# Side-chain replacements in a minibinder for ribosomal protein uL24

Target, bacterial large ribosomal subunit protein uL24: MNVKKNDEVMVIAGKDRSTRGRPRRGRVLEVRADSDRIIVDGINTMRRAVRQTQRIRQAGIVESPGPIHVSNVMLVCPNCDAPTRVGHRVRSNGRKVRVCKKCGKDVDE

Starting binder, 70 residues: QRRYSREAFMRAVREVVARYGGEEKARAAMEYLASYEIYDAITLRFALRRMFRSPELRRRAFEEAMRRLQ

Co-folded model of the target and the binder:
């Protein structure tokens, strides 16, 4: 999976797909690698009824982003600010880092 | 990561972006942030890298915004 927590991504498919004049971008809050799903702030907002516990919380509606499949997004490069595919290279210390295929700069620090 | 209230975060971003990039960029930053719900240093970096291309301006704006949020 080429998407990590705290990446910015653009939604390119599905019900939250970006369209001309309305890009859908957000911060990755959580990566669920075992199901190829991610949680993206502000994307796929789901409303859930929350039942009152006996003591404290009032029952009500909570909104939170629901999972979307990683194939529905592209990474937004922090250097060129464009949705991009990524490659990889190995640094001299052996660390593998992601590389933006549009501008050629490292995505990872 | 320390989270800030929406009001304080948006005010700091608006003022700093206006200072370094002008009122039009400040409005663009507010529109960009409209869908974000978590306001911390990471979200601040997203807004500033979108508003400014210069790494130096991004760094200066980030430092100024963080100072306003303390």
């Amino acid at each position: 999976m080429n998407v990590k927590k705290n990446d910015e991504v653009m939604v390119i498919a599905g019900k939250d797909r970006s369209t001309r004049g309305r890009p859908r971008r957000g911060r990755v809050l959580e990566v669920r690698a075992d199901s190829d799903r991610i949680i993206v702030d502000g994307i796929n907002t789901m409303r859930r009824a929350v039942r009152q516990t006996q003591r404290i919380r009032q029952a009500g509606i909570v909104e939170s982003p629901g999972p979307i499949h990683v194939s529905n997004v592209m990474l937004v490069c922090p250097n060129c600010d464009a949705p991009t595919r990524v490659g990889h290279r190995v640094r001299s210390n052996g660390r593998k880092v992601r590389v933006c295929k549009k501008c050629g700069k490292d995505v990872d620090e | 990561q320390r989270r800030y209230s929406r009001e304080a975060f948006m005010r700091a971003v608006r003022e700093v972006v206006a200072r370094y990039g002008g009122e039009e960029k400040a409005r663009a930053a507010m529109e960009y942030l409209a869908s974000y719900e978590i306001y911390d240093a990471i979200t601040l970096r997203f807004a500033l890298r979108r508003m400014f291309r210069s790494p130096e301006l991004r760094r200066r704006a980030f430092e100024e915004a963080m100072r306003r949020l303390q």

The site spans target strand residues N6, E8, R25, G26, R27 and L29, and loop residues D41, G42 and P78 through D81. All structures here are models, and the effects on binding are estimates that no experiment has tested.

## R3E

Binder loop residue R3 has no steady target contact. What does reversing its charge with R3E do?

The replacement is computed to be unfavorable. No reliable pose emerges, which the contacts do not explain.

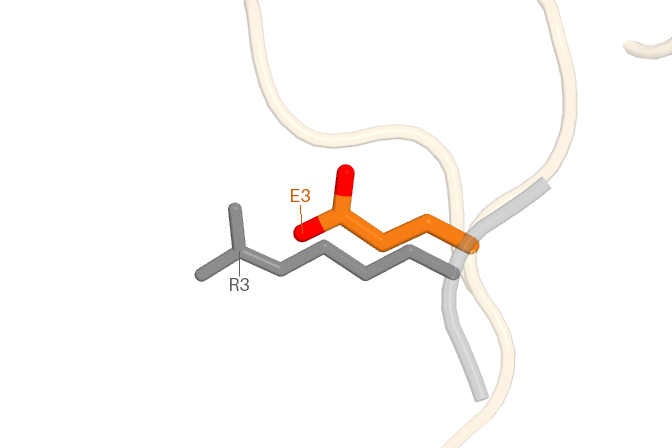
R3E, with no target residue near enough to draw; close-ups show old side chains gray, new ones orange and target residues blue. In every panel, a dashed line is a polar contact in that particular model; the discussion ignores those that don't recur across predictions.

## I42S/F46L/R53S

In binder helix 3, I42 rests on target N6 and R27, and F46 on target D7, E8 and R27; loop residue R53 grazes target N79 through D81. How does I42S/F46L/R53S fare?

This design is computed to be unfavorable. Its placement is uncertain, perhaps from lost packing, though no single replacement can be blamed.

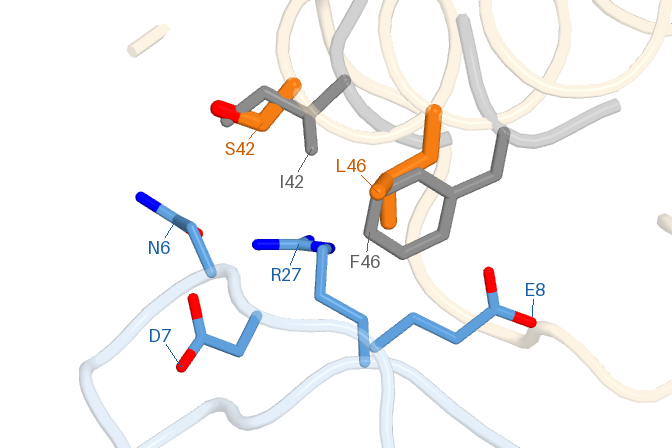
F46L and I42S beside target N6, D7, E8 and R27.

## E37T

Binder loop residue E37 makes a backbone hydrogen bond to target D41, with the two carboxylates close together. What follows from E37T?

It is computed to be strongly favorable, giving a new best design so far. T37 keeps the backbone bond and adds another hydrogen bond to D41, probably turning repulsion into attraction.

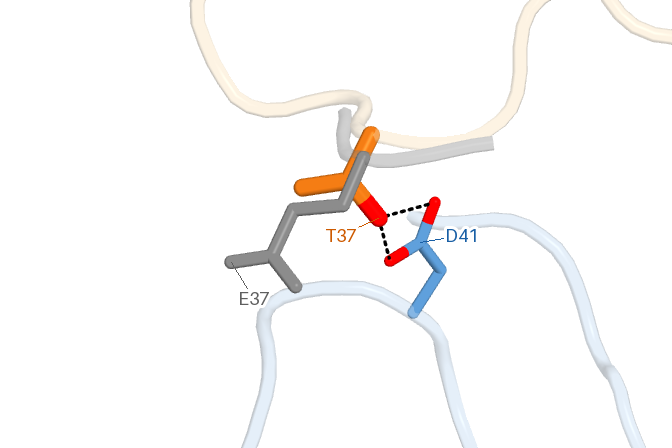
E37T beside target D41.

## T43D

T43, in binder helix 3, hydrogen-bonds to target R27. How does the acidic replacement T43D compare?

The change is computed to be strongly unfavorable, and no dependable pose results. Despite the opposite charges, aspartate may lack the geometry this spot requires.

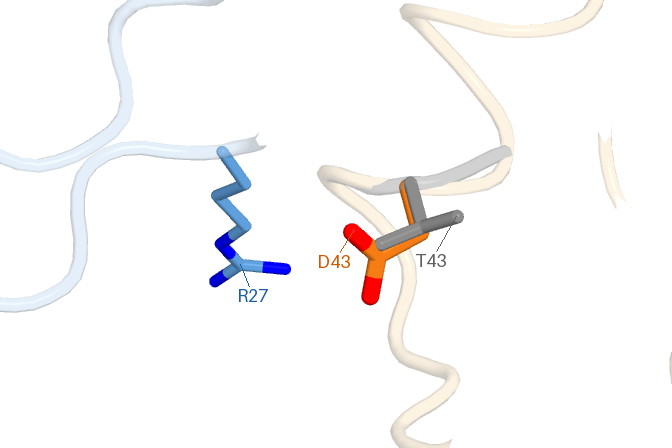
T43D laid onto the earlier pose, with target R27.

## R49P

R49, in binder helix 3, lies against target P78 and forms a salt bridge with target E109. What happens with R49P?

Proline is computed to be strongly unfavorable. The binder has no clear placement, plausibly because proline disrupts the helix and cannot supply arginine's contacts.

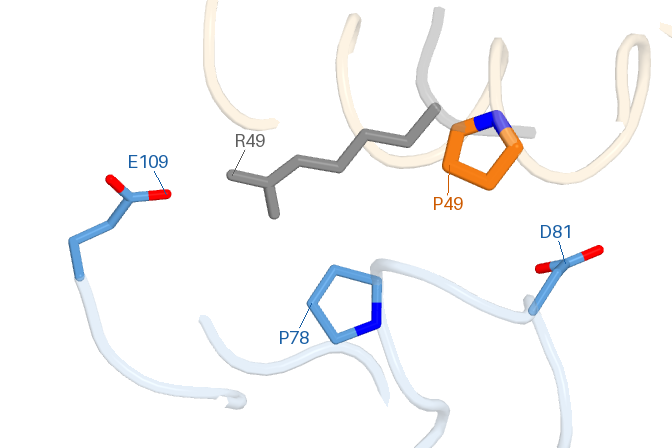
R49P with target P78, D81 and E109.

## M10R/Y36K/R50G

Binder M10, in helix 1, has no steady target contact. Loop residue Y36 hydrogen-bonds to target E8 and rests on G26, while R50 in helix 3 pairs with target D81 near target R25. What does M10R/Y36K/R50G do?

The combination is computed to be strongly favorable and becomes the best design so far. K36 hydrogen-bonds to the target R25 backbone and lies against target D41, G50 only brushes D81, and R10 remains uninvolved. Binder R49 gains salt bridges to target E8 and D81, though it nears R25. Lysine's backbone bond and the removal of a repelling charge at 50 may both contribute.

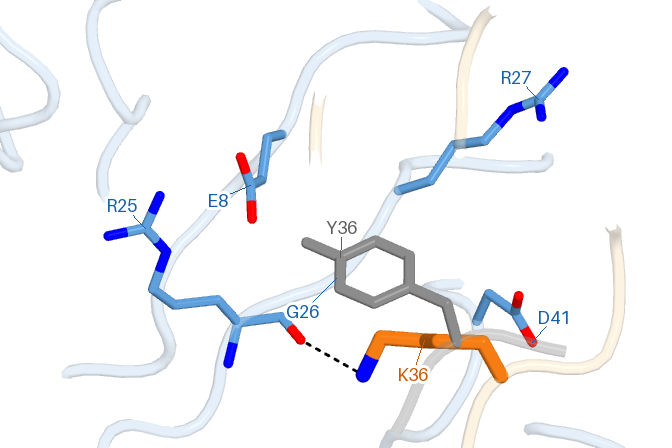
Y36K among target E8, R25, G26, R27 and D41.

## R49M

Binder R49 now bridges to target E8 and D81 and leans on P78. How does the uncharged R49M perform?

It is computed to be unfavorable. M49 touches target P78, N79 and D81 without salt bridges, and binder F46 shifts from target D7 and R27 toward P78. Either change could account for the cost.

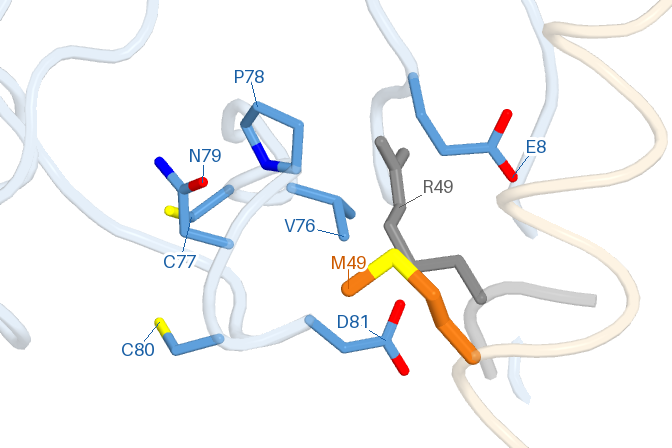
R49M with target E8 and V76 through D81.

## Y32R

Y32, in binder helix 2, hydrogen-bonds to target E8 and lies against R25. What is the effect of Y32R?

Arginine here is computed to be strongly unfavorable. Both contacts vanish, and its charge sits near target R25, which likely repels it. Binder R58 also loses its bond to the target N79 backbone.

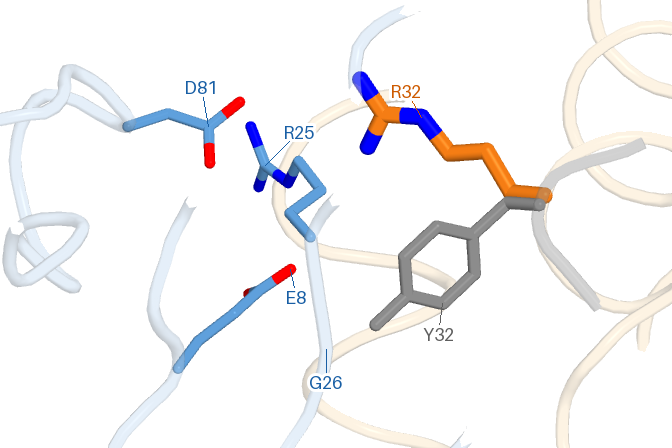
Y32R near target E8, R25, G26 and D81.

## I42V

Binder I42 touches target N6 and R27. Does removing one carbon with I42V matter?

The replacement is computed to be unfavorable. V42 reaches only R27, suggesting that isoleucine's extra length provides useful packing.

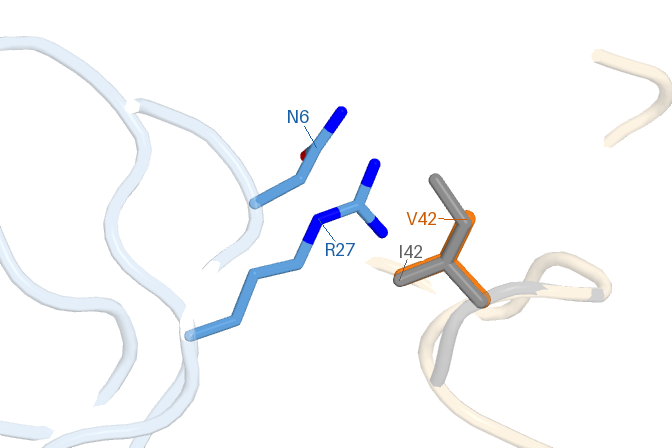
I42V beside target N6 and R27.

## F46D

Binder F46 covers target D7, E8 and R27. What comes of F46D?

It is computed to be about neutral and is not kept. D46 still touches target E8, despite their like charges, and binder T43 loses its bond to R27. The contacts do not explain this tolerance, but the ring seems dispensable.

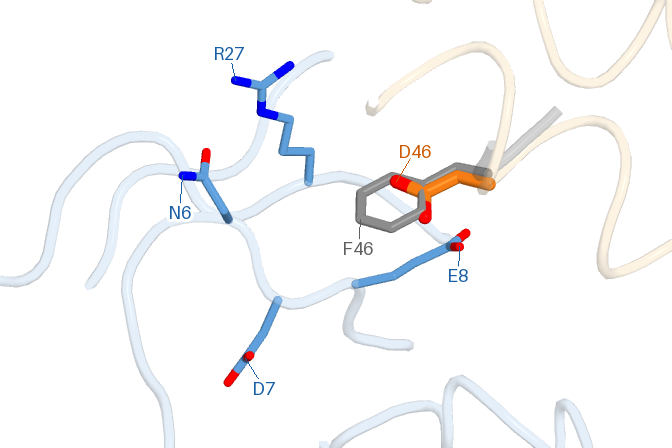
F46D with target N6, D7, E8 and R27.

## Y32Q/F46W/R49I

Binder Y32, F46 and R49 all contact target E8, and also touch R25, R27 and P78, respectively. How does Y32Q/F46W/R49I fare?

Together they are computed to be strongly unfavorable, with no trustworthy pose. Lost polar contacts or tryptophan's bulk could be responsible.

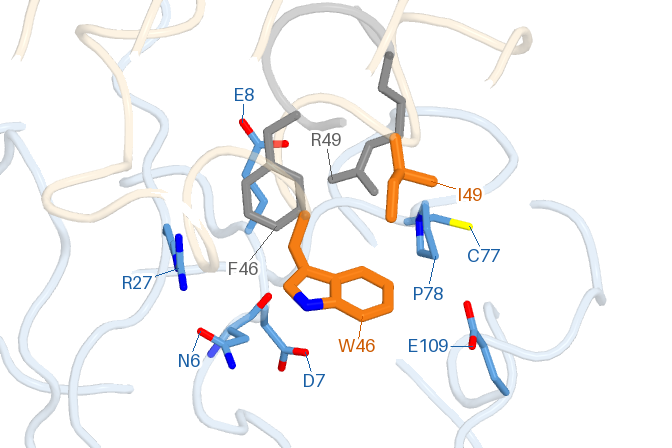
R49I and F46W laid onto the earlier pose, near target E8, R27 and P78.

## K36S

Binder K36 bonds to the target R25 backbone and rests on D41. What does K36S do?

Serine is computed to be strongly unfavorable. It scarcely meets D41 and is probably too short to reach that backbone.

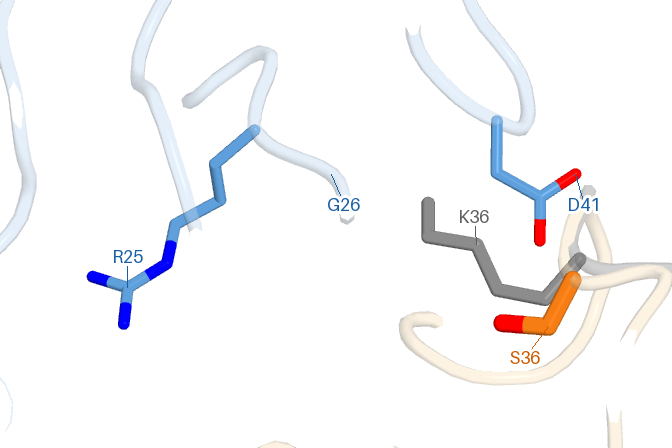
K36S near target R25, G26 and D41.

## K36E/I42V/R49F

Binder K36 contacts target R25 and D41, I42 meets N6 and R27, and R49 pairs with E8 and D81. What follows from K36E/I42V/R49F?

This design is computed to be strongly unfavorable and cannot be placed reliably. An acid near target D41 may compound the loss of packing and salt bridges.

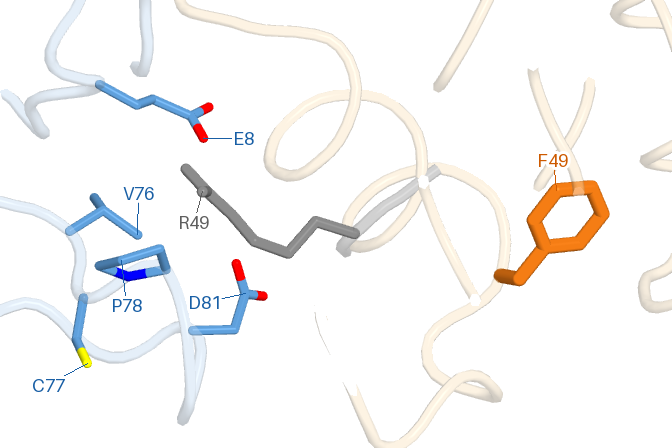
R49F laid onto the earlier pose, near target E8, P78 and D81.

## K36Y

Binder K36 spans the target R25 backbone and D41. What if K36Y alone restores the starting tyrosine?

The reversal is computed to be strongly unfavorable. Y36 bonds to target E8 and covers G26 and R27, but lacks the backbone bond. This suggests that lysine contributes much of the earlier triple replacement's gain.

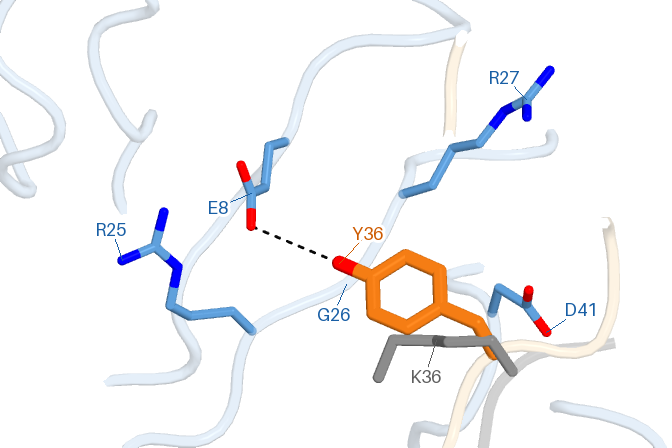
K36Y among target E8, R25, G26, R27 and D41.

## K36Y/G50R/P55E

Binder K36 holds the target R25 backbone, G50 grazes target D81, and P55 in helix 4 has no steady contact. How does K36Y/G50R/P55E compare?

It is computed to be unfavorable. Y36 again bonds to target E8, E55 brushes target N79, and R50 pairs with D81 near R25 while binder R49 loses its salt bridges. The cost is smaller than for K36Y alone, so the other replacements may partly compensate.

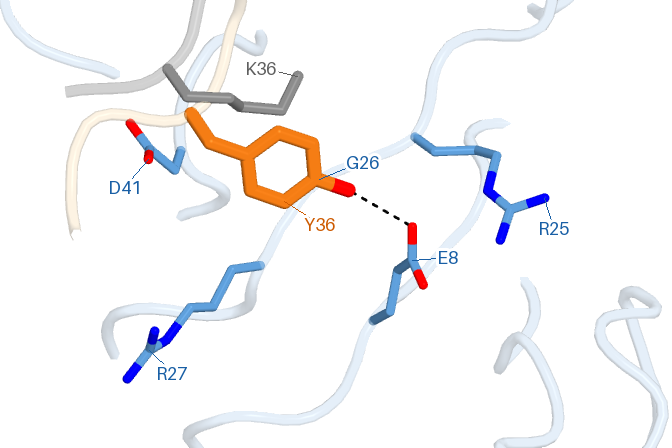
K36Y in the triple replacement, with target E8, R25, G26, R27 and D41.

## R58N

R58, in binder helix 4, hydrogen-bonds to the backbone of target P78 and N79. What happens with R58N?

The change is computed to be strongly unfavorable, leaving the pose uncertain. Asparagine probably cannot span the distance to this loop.

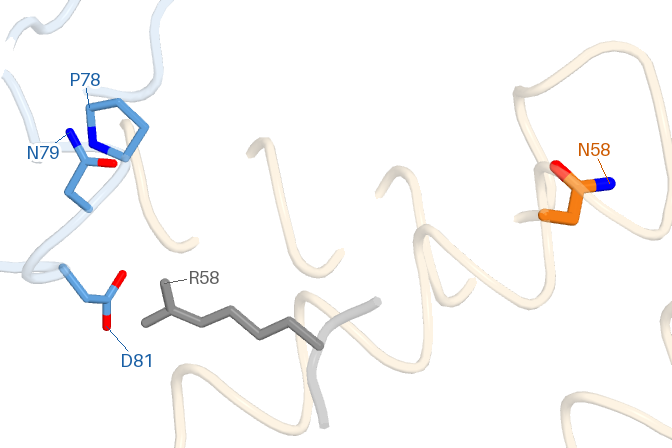
R58N laid onto the earlier pose, with target P78, N79 and D81.

## T37E

Binder T37 bonds to target D41 through both backbone and side chain. What does T37E do in this setting?

Glutamate is computed to be unfavorable. Only the backbone bond survives, supporting the idea that D41 prefers a hydroxyl partner.

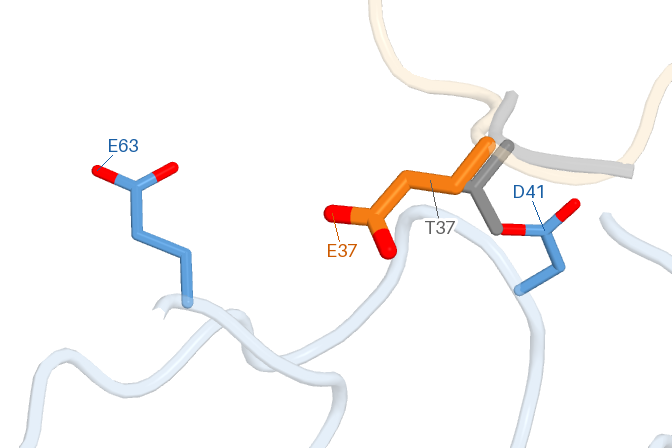
T37E near target D41 and E63.

## F46I

The ring of binder F46 sits over target D7, E8 and R27. How does F46I perform?

Isoleucine is computed to be favorable and joins the best design so far. I46 touches target E8 and R27, and binder Y32 now also presses on E8. Binder R49 loses its salt bridges but escapes the charge of target R25. The smaller side chain may let its neighbors settle better.

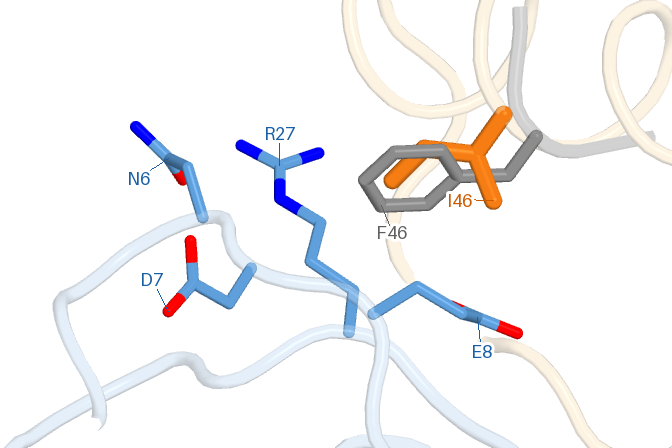
F46I with target N6, D7, E8 and R27.

## K36Y alongside I46

With I46 in place, binder K36 still contacts the target R25 backbone and D41. What does K36Y do now?

Once more it is computed to be strongly unfavorable. Y36 lies on target G26, R27 and D41 without a hydrogen bond, and binder Y32 loses its packing on E8. Ring contact apparently cannot substitute for lysine's bond.

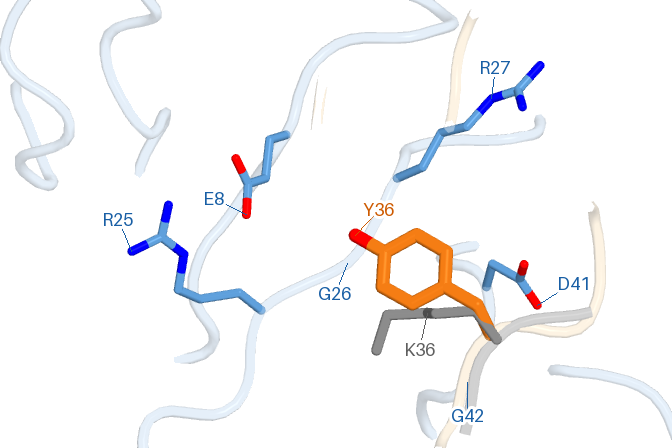
K36Y among target E8, R25, G26, R27, D41 and G42.

## What this target wants

The best design overall carries M10R/Y36K/E37T/F46I/R50G: QRRYSREAFRRAVREVVARYGGEEKARAAMEYLASKTIYDAITLRIALRGMFRSPELRRRAFEEAMRRLQ

Relative to the start, it is computed to be strongly favorable, and its interface is predicted with confidence.

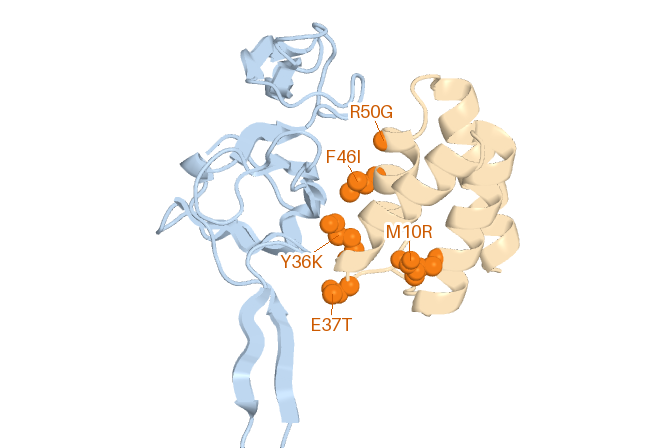
The final complex, with the target pale blue, the binder pale orange and changed side chains as orange spheres.

In the binder loop, the predictions favor a long, positive donor at 36 for the target R25 backbone, and threonine at 37 for target D41. Nearby, binder I38 rests on target L29 and binder D40 pairs with target R27, though neither is varied.

On the binder helices, they favor tyrosine at 32 for target E8 and R25, and isoleucines at 42 and 46 with threonine at 43 around target R27. Arginines at 49 and 58 suit the target P78 loop, although R49's salt bridges appear dispensable.

They disfavor acids at binder positions 37 and 43, arginine at 32, serine or tyrosine at 36, shorter side chains at 42 and 58, and proline or methionine at 49.